The starting design is a 63-residue helical minibinder set against a peptidase. Its structures, and every effect on binding described here, are inferred by computation rather than observed.

Target sequence: MNTEHKYFTLEELTKSETALSYSIDNTPPERFVPNLHRLMDYLDLIREAYGKPIRVSSGYRCPHLNALVGGSSSSQHKQGLAADLIVPDMELLMAVIRKLGGFDQLIDERPKGRGRWVHVSIAPEGGKPRGKVMRYDGRHYVIIG

Starting binder: MDYDSLSPEEKARFLRIMREVLEEELGLPPAALAKVAAMSDDDLEKIQQGGEVFEAAQKRFEQ

The predicted pose of the binder on its target:
């Protein structure tokens, strides 16, 4: 397992202002730490291809945190397999990740009243990436591409 | 179910149910429960639709 990453850190992937505000411990269980390292390897590839800084607004979410932010019960954030990314040019980020491939889910997230981000996930260790590309408009997930 | 299409009375009922789900179904520690009790209706509406809290509330709402 690679534990050295060029652009991203475990702290950055587990930091949550919401968890702090609600006094929730968002420390990932040891069993999910390898997932976060695999995720960071993939995020490094995205960062190299995108060529500019990428902000991680959400990475690992413990079950309590996931519920509080409105995540699904099956959210890949709960296993350290997903990150929410924010950049000035979201369309470029989407295109870069689509060209790179290897993701499980790629979602252009546009919830009403909550801003916009790109959700990207990787498959579990030994799993086959699904390569699903979707957009969330605040009500429905729509397959794109 | 489409929350945005609910009447004001139905929205109020739905948000009461969401608060009950947050308080009763998640097993939150006491410090987190205190913060949840202080949430406004606006705070509750920021919880993403289609998430587990929303889905649990929808089940109760549709009974």
């Amino acid at each position: 397992m690679n534990t050295e990453h060029k652009y991203f850190t475990l702290e950055e992937l587990t930091k949550s202002e919401t968890a702090l505000s609600y006094s929730i411990d968002n420390t990932p269980p040891e069993r999910f730490v390898p997932n976060l390292h695999r995720l960071m390897d993939y995020l490094d590839l995205i960062r190299e291809a995108y060529g500019k800084p990428i902000r991680v607004s959400s990475g690992y979410r413990c079950p309590h945190l996931n519920a509080l932010v409105g995540g699904s019960s099956s959210s890949q954030h709960k296993q350290g397999l997903a990150a929410d990314l924010i950049v000035p040019d979201m369309e470029l980020l989407m295109a870069v990740i689509r060209k790179l491939g290897g993701f499980d889910q790629l979602i252009d997230e546009r919830p009403k009243g909550r801003g916009r981000w790109v959700h990207v996930s990787i498959a579990p260790e030994g799993g086959k990436p699904r390569g699903k590309v979707m957009r969330y408009d605040g009500r429905h997930y729509v397959i794109i591409g | 179910m489409d929350y945005d299409s609910l009447s004001p009375e139905e929205k109020a009922r739905f948000l009461r149910i969401m608060r009950e789900v947050l308080e009763e179904e998640l097993g939150l520690p006491p410090a987190a429960l205190a913060k949840v009790a202080a949430m406004s209706d606006d705070d509750l509406e920021k919880i993403q639709q289609g998430g587990e809290v929303f889905e649990a509330a929808q089940k109760r709402f549709e009974q």

The binder's Leu26, Gly27 and Leu28 meet the target helix carrying His64 and Ala67, and its Lys35 lies against target Tyr22. Binder Gln48, Glu52 and Val53 cover the target's Asn66 to Ser73 stretch, with Gln48 also reaching Tyr136. Binder Asp2 forms a salt bridge with target Arg139. Each step mutates the template, the best design so far, and is compared with it.

Owing to M39V and G50H, the complex is predicted to stay about as strong as before. Binder Met39 and Gly50, both in loops, only graze target Tyr22 and Ser72. Their replacements make no lasting contact, and the binder adopts a different pose. The template is unchanged.

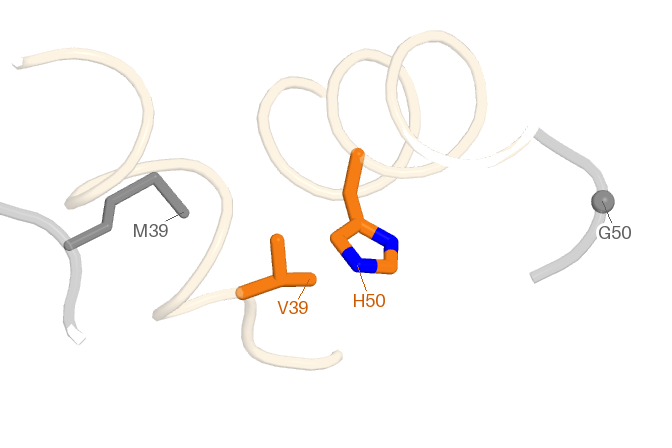
M39V and G50H, with the old binder laid onto the new pose and no target residue near enough to draw; close-ups show old side chains in gray, new in orange and target residues in blue. These views use one predicted model apiece and draw its polar contacts as dashes; some don't hold up in repeat predictions, and the text doesn't count them.

The way I see it, L28I with K35Q, Q48E and E52M is a large predicted loss for binding. The original residues touch target His64, Tyr22, Gly70 and Asn66 respectively, and methionine cannot reproduce Glu52's hydrogen bond to Asn66. The variant has no reliable pose, so I cannot single out a cause, and I keep the template.

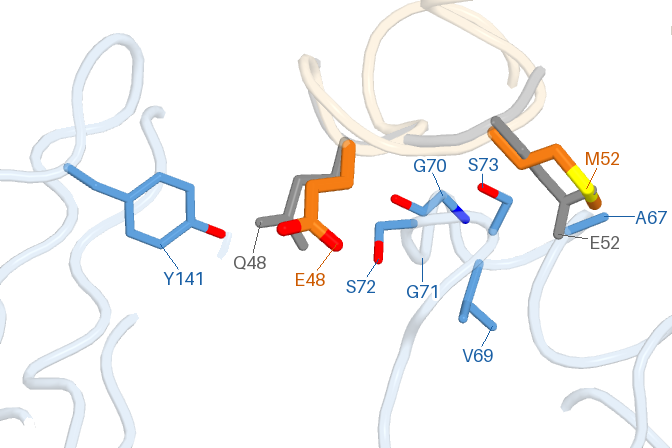
E52M and Q48E laid onto the earlier pose, near target Ala67, Gly70, Gly71 and Ser73.

The K35R and I47V form of the binder is predicted to grip the target less tightly, and is dropped. In helix 2, arginine keeps the charge of Lys35 but brings a broader tip toward target Tyr22. In helix 3, valine shortens a side chain that hardly reaches target Leu68 and Gly70. Either could matter, but the placement is too uncertain to tell.

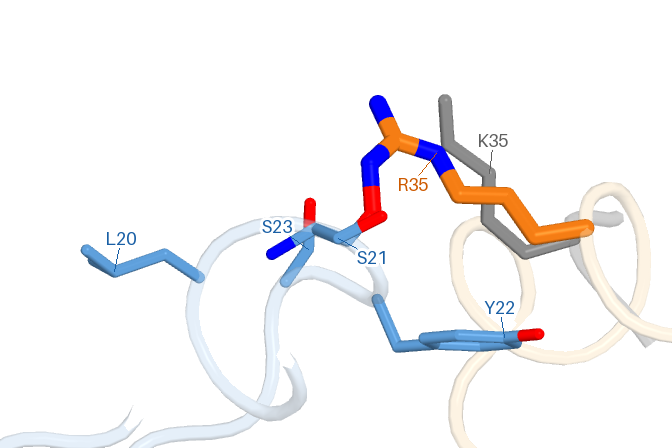
K35R beside target Ser21, Tyr22 and Ser23.

Owing to D2E, L22I, A31H and K46R, the modelled complex weakens sharply and has no dependable pose. Only binder Asp2 has a firm contact to lose, with target Arg139, and glutamate keeps its charge. The others merely brush the target, so the contacts do not explain the drop. The template stays.

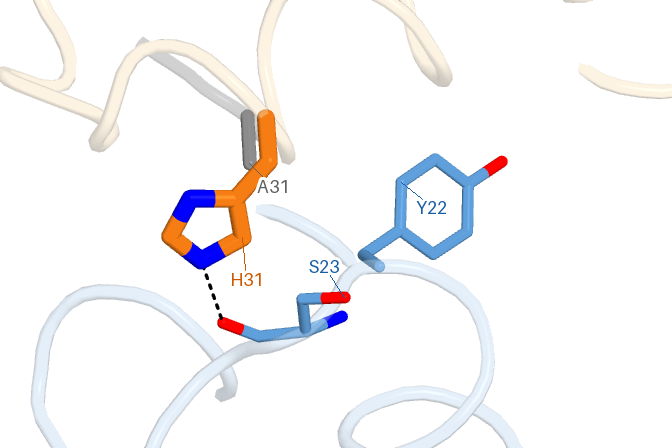
A31H beside target Tyr22 and Ser23.

As I read it, D2E with V53R is a heavy predicted loss for binding. Besides lengthening the acid facing target Arg139, it replaces a compact helix 4 residue resting on target Ala67 with a long, charged one. Crowding is plausible, though no clear pose confirms it, and neither mutation is kept.

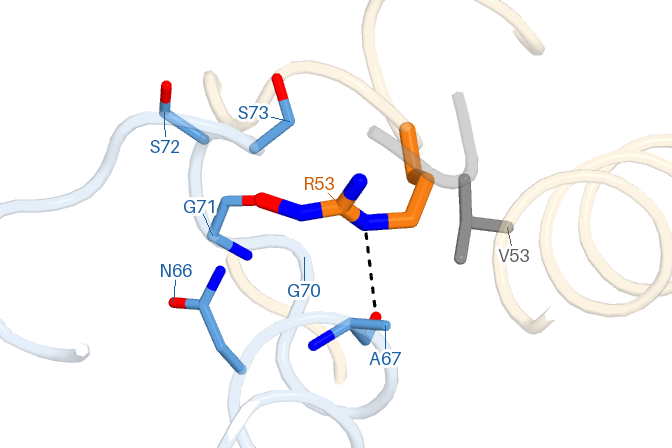
V53R near target Asn66, Ala67 and Gly71.

The L26W and A32I form is expected to grip far less tightly, and I set it aside. Binder Leu26, in helix 1, sits against target Ala67 and hydrogen-bonds to His64 through its backbone, while Ala32 skims target Tyr22 and Ile24. No convincing pose emerges, perhaps because the larger side chains lack room.

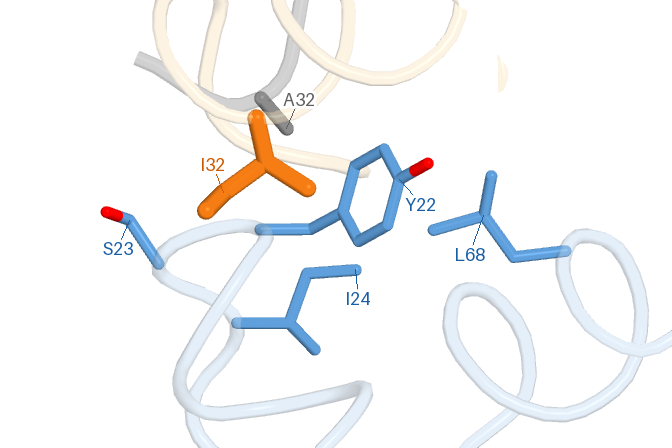
A32I laid onto the earlier pose, near target Tyr22, Ile24 and Leu68.

With K35L and V36I, the predicted complex weakens greatly and cannot be placed reliably. Leucine removes the reach and amino group of binder Lys35 at target Tyr22, and isoleucine adds bulk at a marginal contact with Tyr22 and Leu68. Extra hydrophobicity here does not appear to be enough, and the template stands.

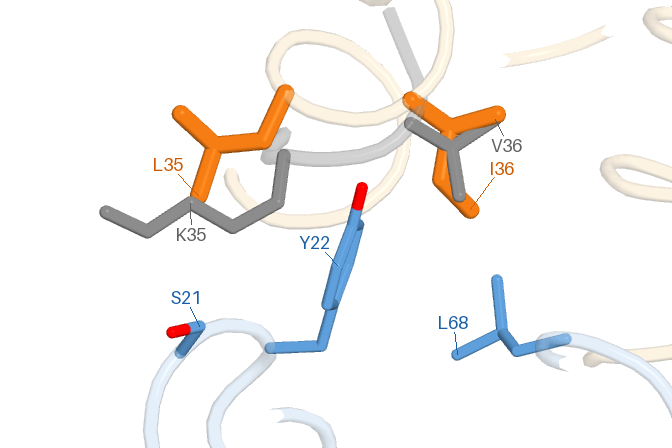
K35L and V36I laid onto the earlier pose, near target Ser21, Tyr22 and Leu68.

To my eye, I47W with Q48N is a predicted gain for binding. Binder Trp47 lies against target Leu68 and Gly70, which isoleucine scarcely reached. Asn48 keeps the glutamine's packing and adds hydrogen bonds to target Tyr136 and the Gly70 backbone, while binder Lys35 gains one to target Ser21. A broad ring and a shorter amide both seem to suit this exposed stretch, though I cannot divide the credit. This becomes the template.

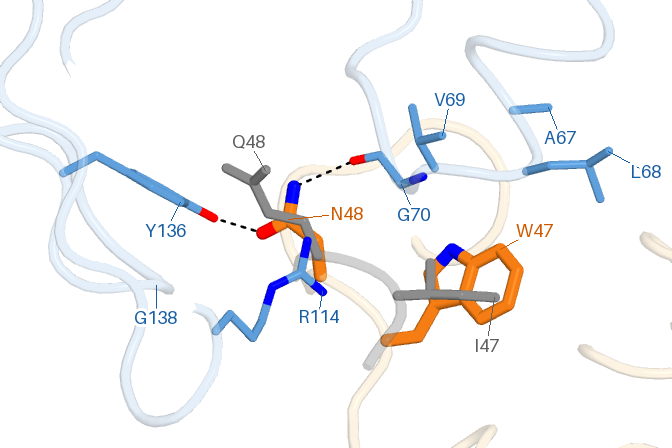
Q48N and I47W near target Leu68, Gly70 and Tyr136.

The A31L, K46R, W47Y and E52Q form is predicted to grip more tightly. Binder Tyr47 preserves the ring's packing and adds a hydrogen bond to the target's Leu68 backbone. Leu31 reaches target Ser23, while Arg46, like the lysine, only grazes Arg114. Gln52 keeps the backbone bond to target Gly71 but gives up Asn66 and Ala67.

Elsewhere, binder Asp4 pairs with target Lys112, Gln49 bonds to that residue's backbone, and Met39 settles on Tyr22. These gains apparently outweigh the losses, which include Asn48's hydrogen bonds. All four mutations enter the template.

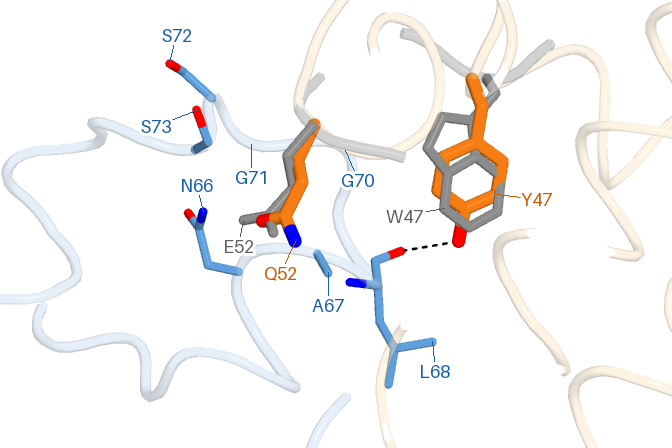
E52Q and W47Y near target Asn66, Leu68, Gly71 and Ser73.

Owing to K35R and E55P, the complex is expected to weaken badly. The binder shifts pose, and Arg35 holds none of the lysine's contacts with target Ser21 and Tyr22. Glu55 hardly meets target Ser73, but proline lacks a backbone NH and may distort helix 4. The template is retained.

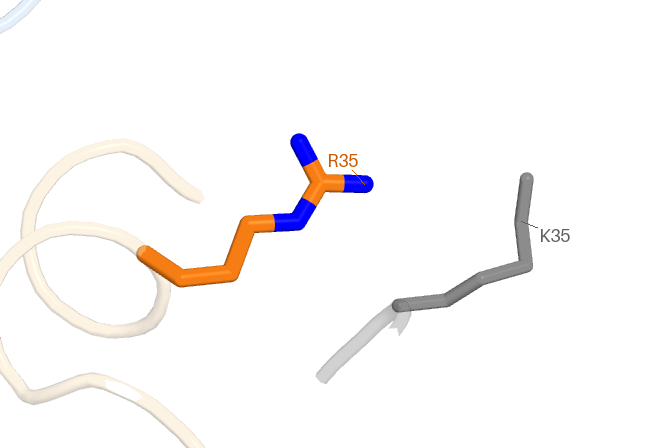
K35R, with the old binder laid onto the new pose and no target residue near enough to draw.

The way I see it, D2Q with L28R is a major predicted loss. Glutamine removes the charge pairing with target Arg139, and arginine puts a charge where binder Leu28 rests on target His64 and Leu68. In the altered pose neither holds a contact, and both are discarded.

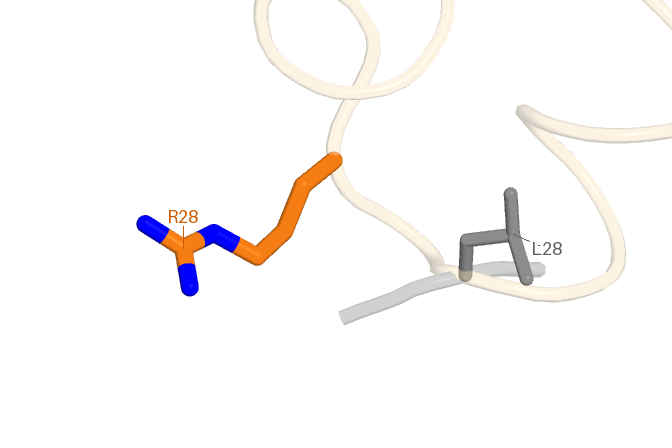
L28R, with the old binder laid onto the new pose and no target residue near enough to draw.

The R46L, G51Q, Q52E and V53A form grips much less tightly in the prediction, with no trustworthy pose. Of the original residues, only Gln52 has firm contacts, with target Gly71 and Ser73, yet glutamate served there in the starting design. Losing Gly51 may restrict the binder's loop, but that is a guess. I keep the template.

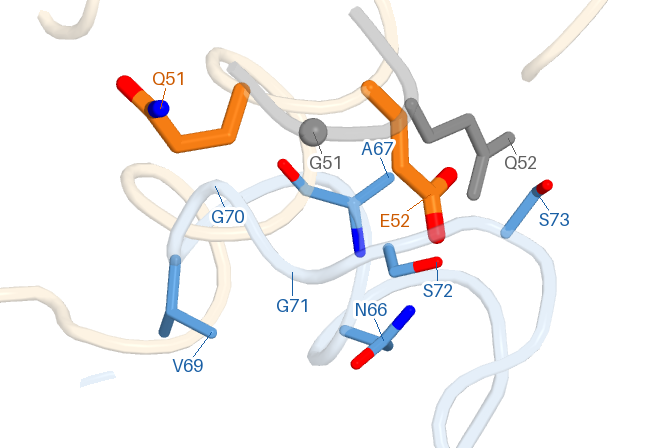
Q52E and G51Q laid onto the earlier pose, near target Gly70, Gly71 and Ser73.

Through A32V, K35M, M39D and Q52M, the modelled complex weakens severely. The first three alter binder residues gathered around target Tyr22, with aspartate bringing charge to a nonpolar contact. The pose changes, all four positions disengage, and the bond to target Gly71 is lost. None is carried forward.

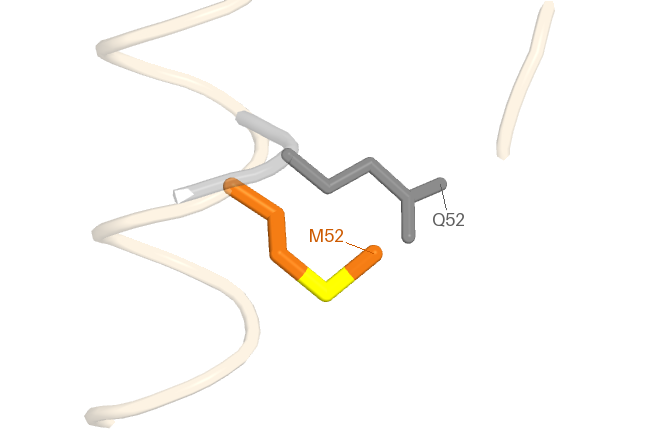
Q52M, with the old binder laid onto the new pose and no target residue near enough to draw.

As I read it, L26I with L28F is a predicted gain. Binder Phe28 keeps target His64 and Leu68 and extends to Ile24, suggesting that a flat ring spans this patch well. Ile26 stays on target Ala67 without the backbone bond to His64. Binder Pro29 moves from Ile24 to His64, Ala32 and Val36 gain packing, and Gln49 releases target Lys112. The pair joins the template.

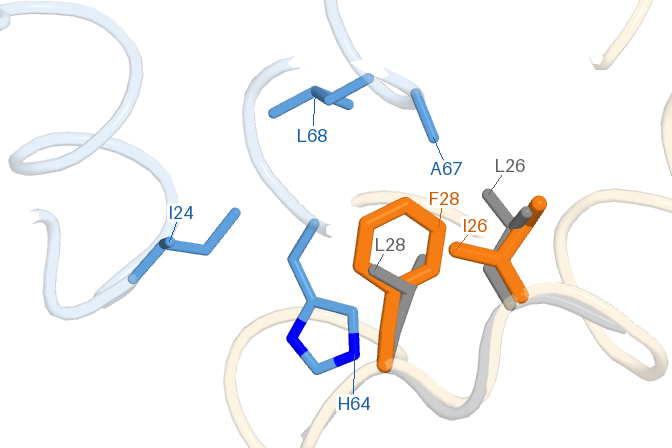
L28F and L26I near target Ile24, His64, Ala67 and Leu68.

The F28L and G50V form is expected to hold the target far more weakly, and has no settled pose. It removes the ring spanning target Ile24, His64 and Leu68, but earlier templates tolerated leucine. I therefore also suspect valine, which may stiffen the binder's loop near target Ser72 and Tyr136. The template stays.

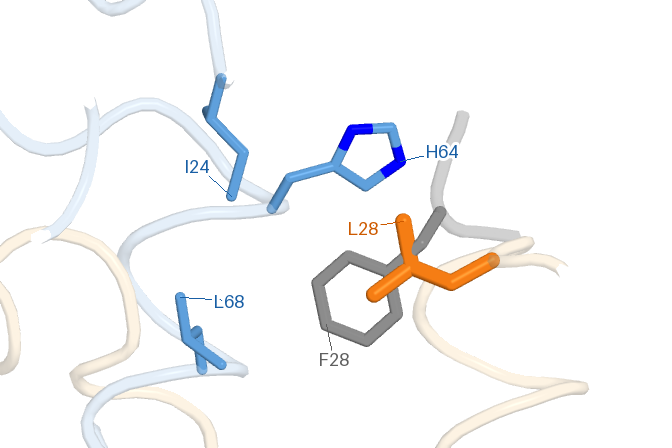
F28L laid onto the earlier pose, near target Ile24, His64 and Leu68.

Owing to I26V and L31A, the complex is predicted to strengthen. Binder Val26 touches target His64 as well as Ala67, while Ala31 gives up most contact with Ser23. Binder Met39 gains target Leu68, Tyr47 gains Val69, and Gln49 recovers its bond to Lys112, although Phe28, Ala32 and Lys35 shed some packing. Smaller side chains may let the binder seat differently. Both mutations are kept.

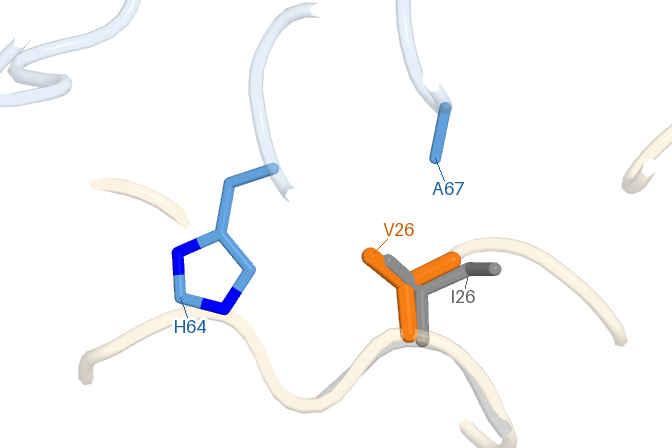
I26V beside target His64 and Ala67.

That template is the best design overall. It carries L26V, L28F, K46R, I47Y, Q48N and E52Q, has a confidently modelled interface, and is predicted to bind far better than the start.

Final binder: MDYDSLSPEEKARFLRIMREVLEEEVGFPPAALAKVAAMSDDDLERYNQGGQVFEAAQKRFEQ

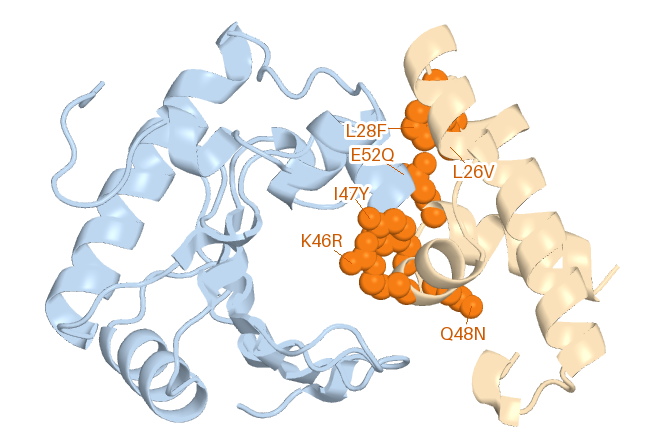
The final complex, with the target in pale blue, the binder in pale orange and side chains that differ from the start as orange spheres.

The predictions favor nonpolar cover for the target's His64 to Val69 stretch: compact valines at binder positions 26 and 53, and aromatic rings at 28 and 47. Around target Tyr22 they favor Met39 and Lys35, which also hydrogen-bonds to Ser21 and Ser23. Polar contacts complete the interface, with binder Asp2 and Asp4 facing target Arg139 and Lys112, Gln49 bonding to Lys112 and Tyr136, and backbone bonds from Gly27 to His64 and Gln52 to Gly71.

They disfavor replacing binder Asp2 or Lys35, adding charge at 28, 39 or 53, enlarging 32, and putting tryptophan at 26 or proline in helix 4. Every mutation came with others, so these preferences remain inferences from combinations.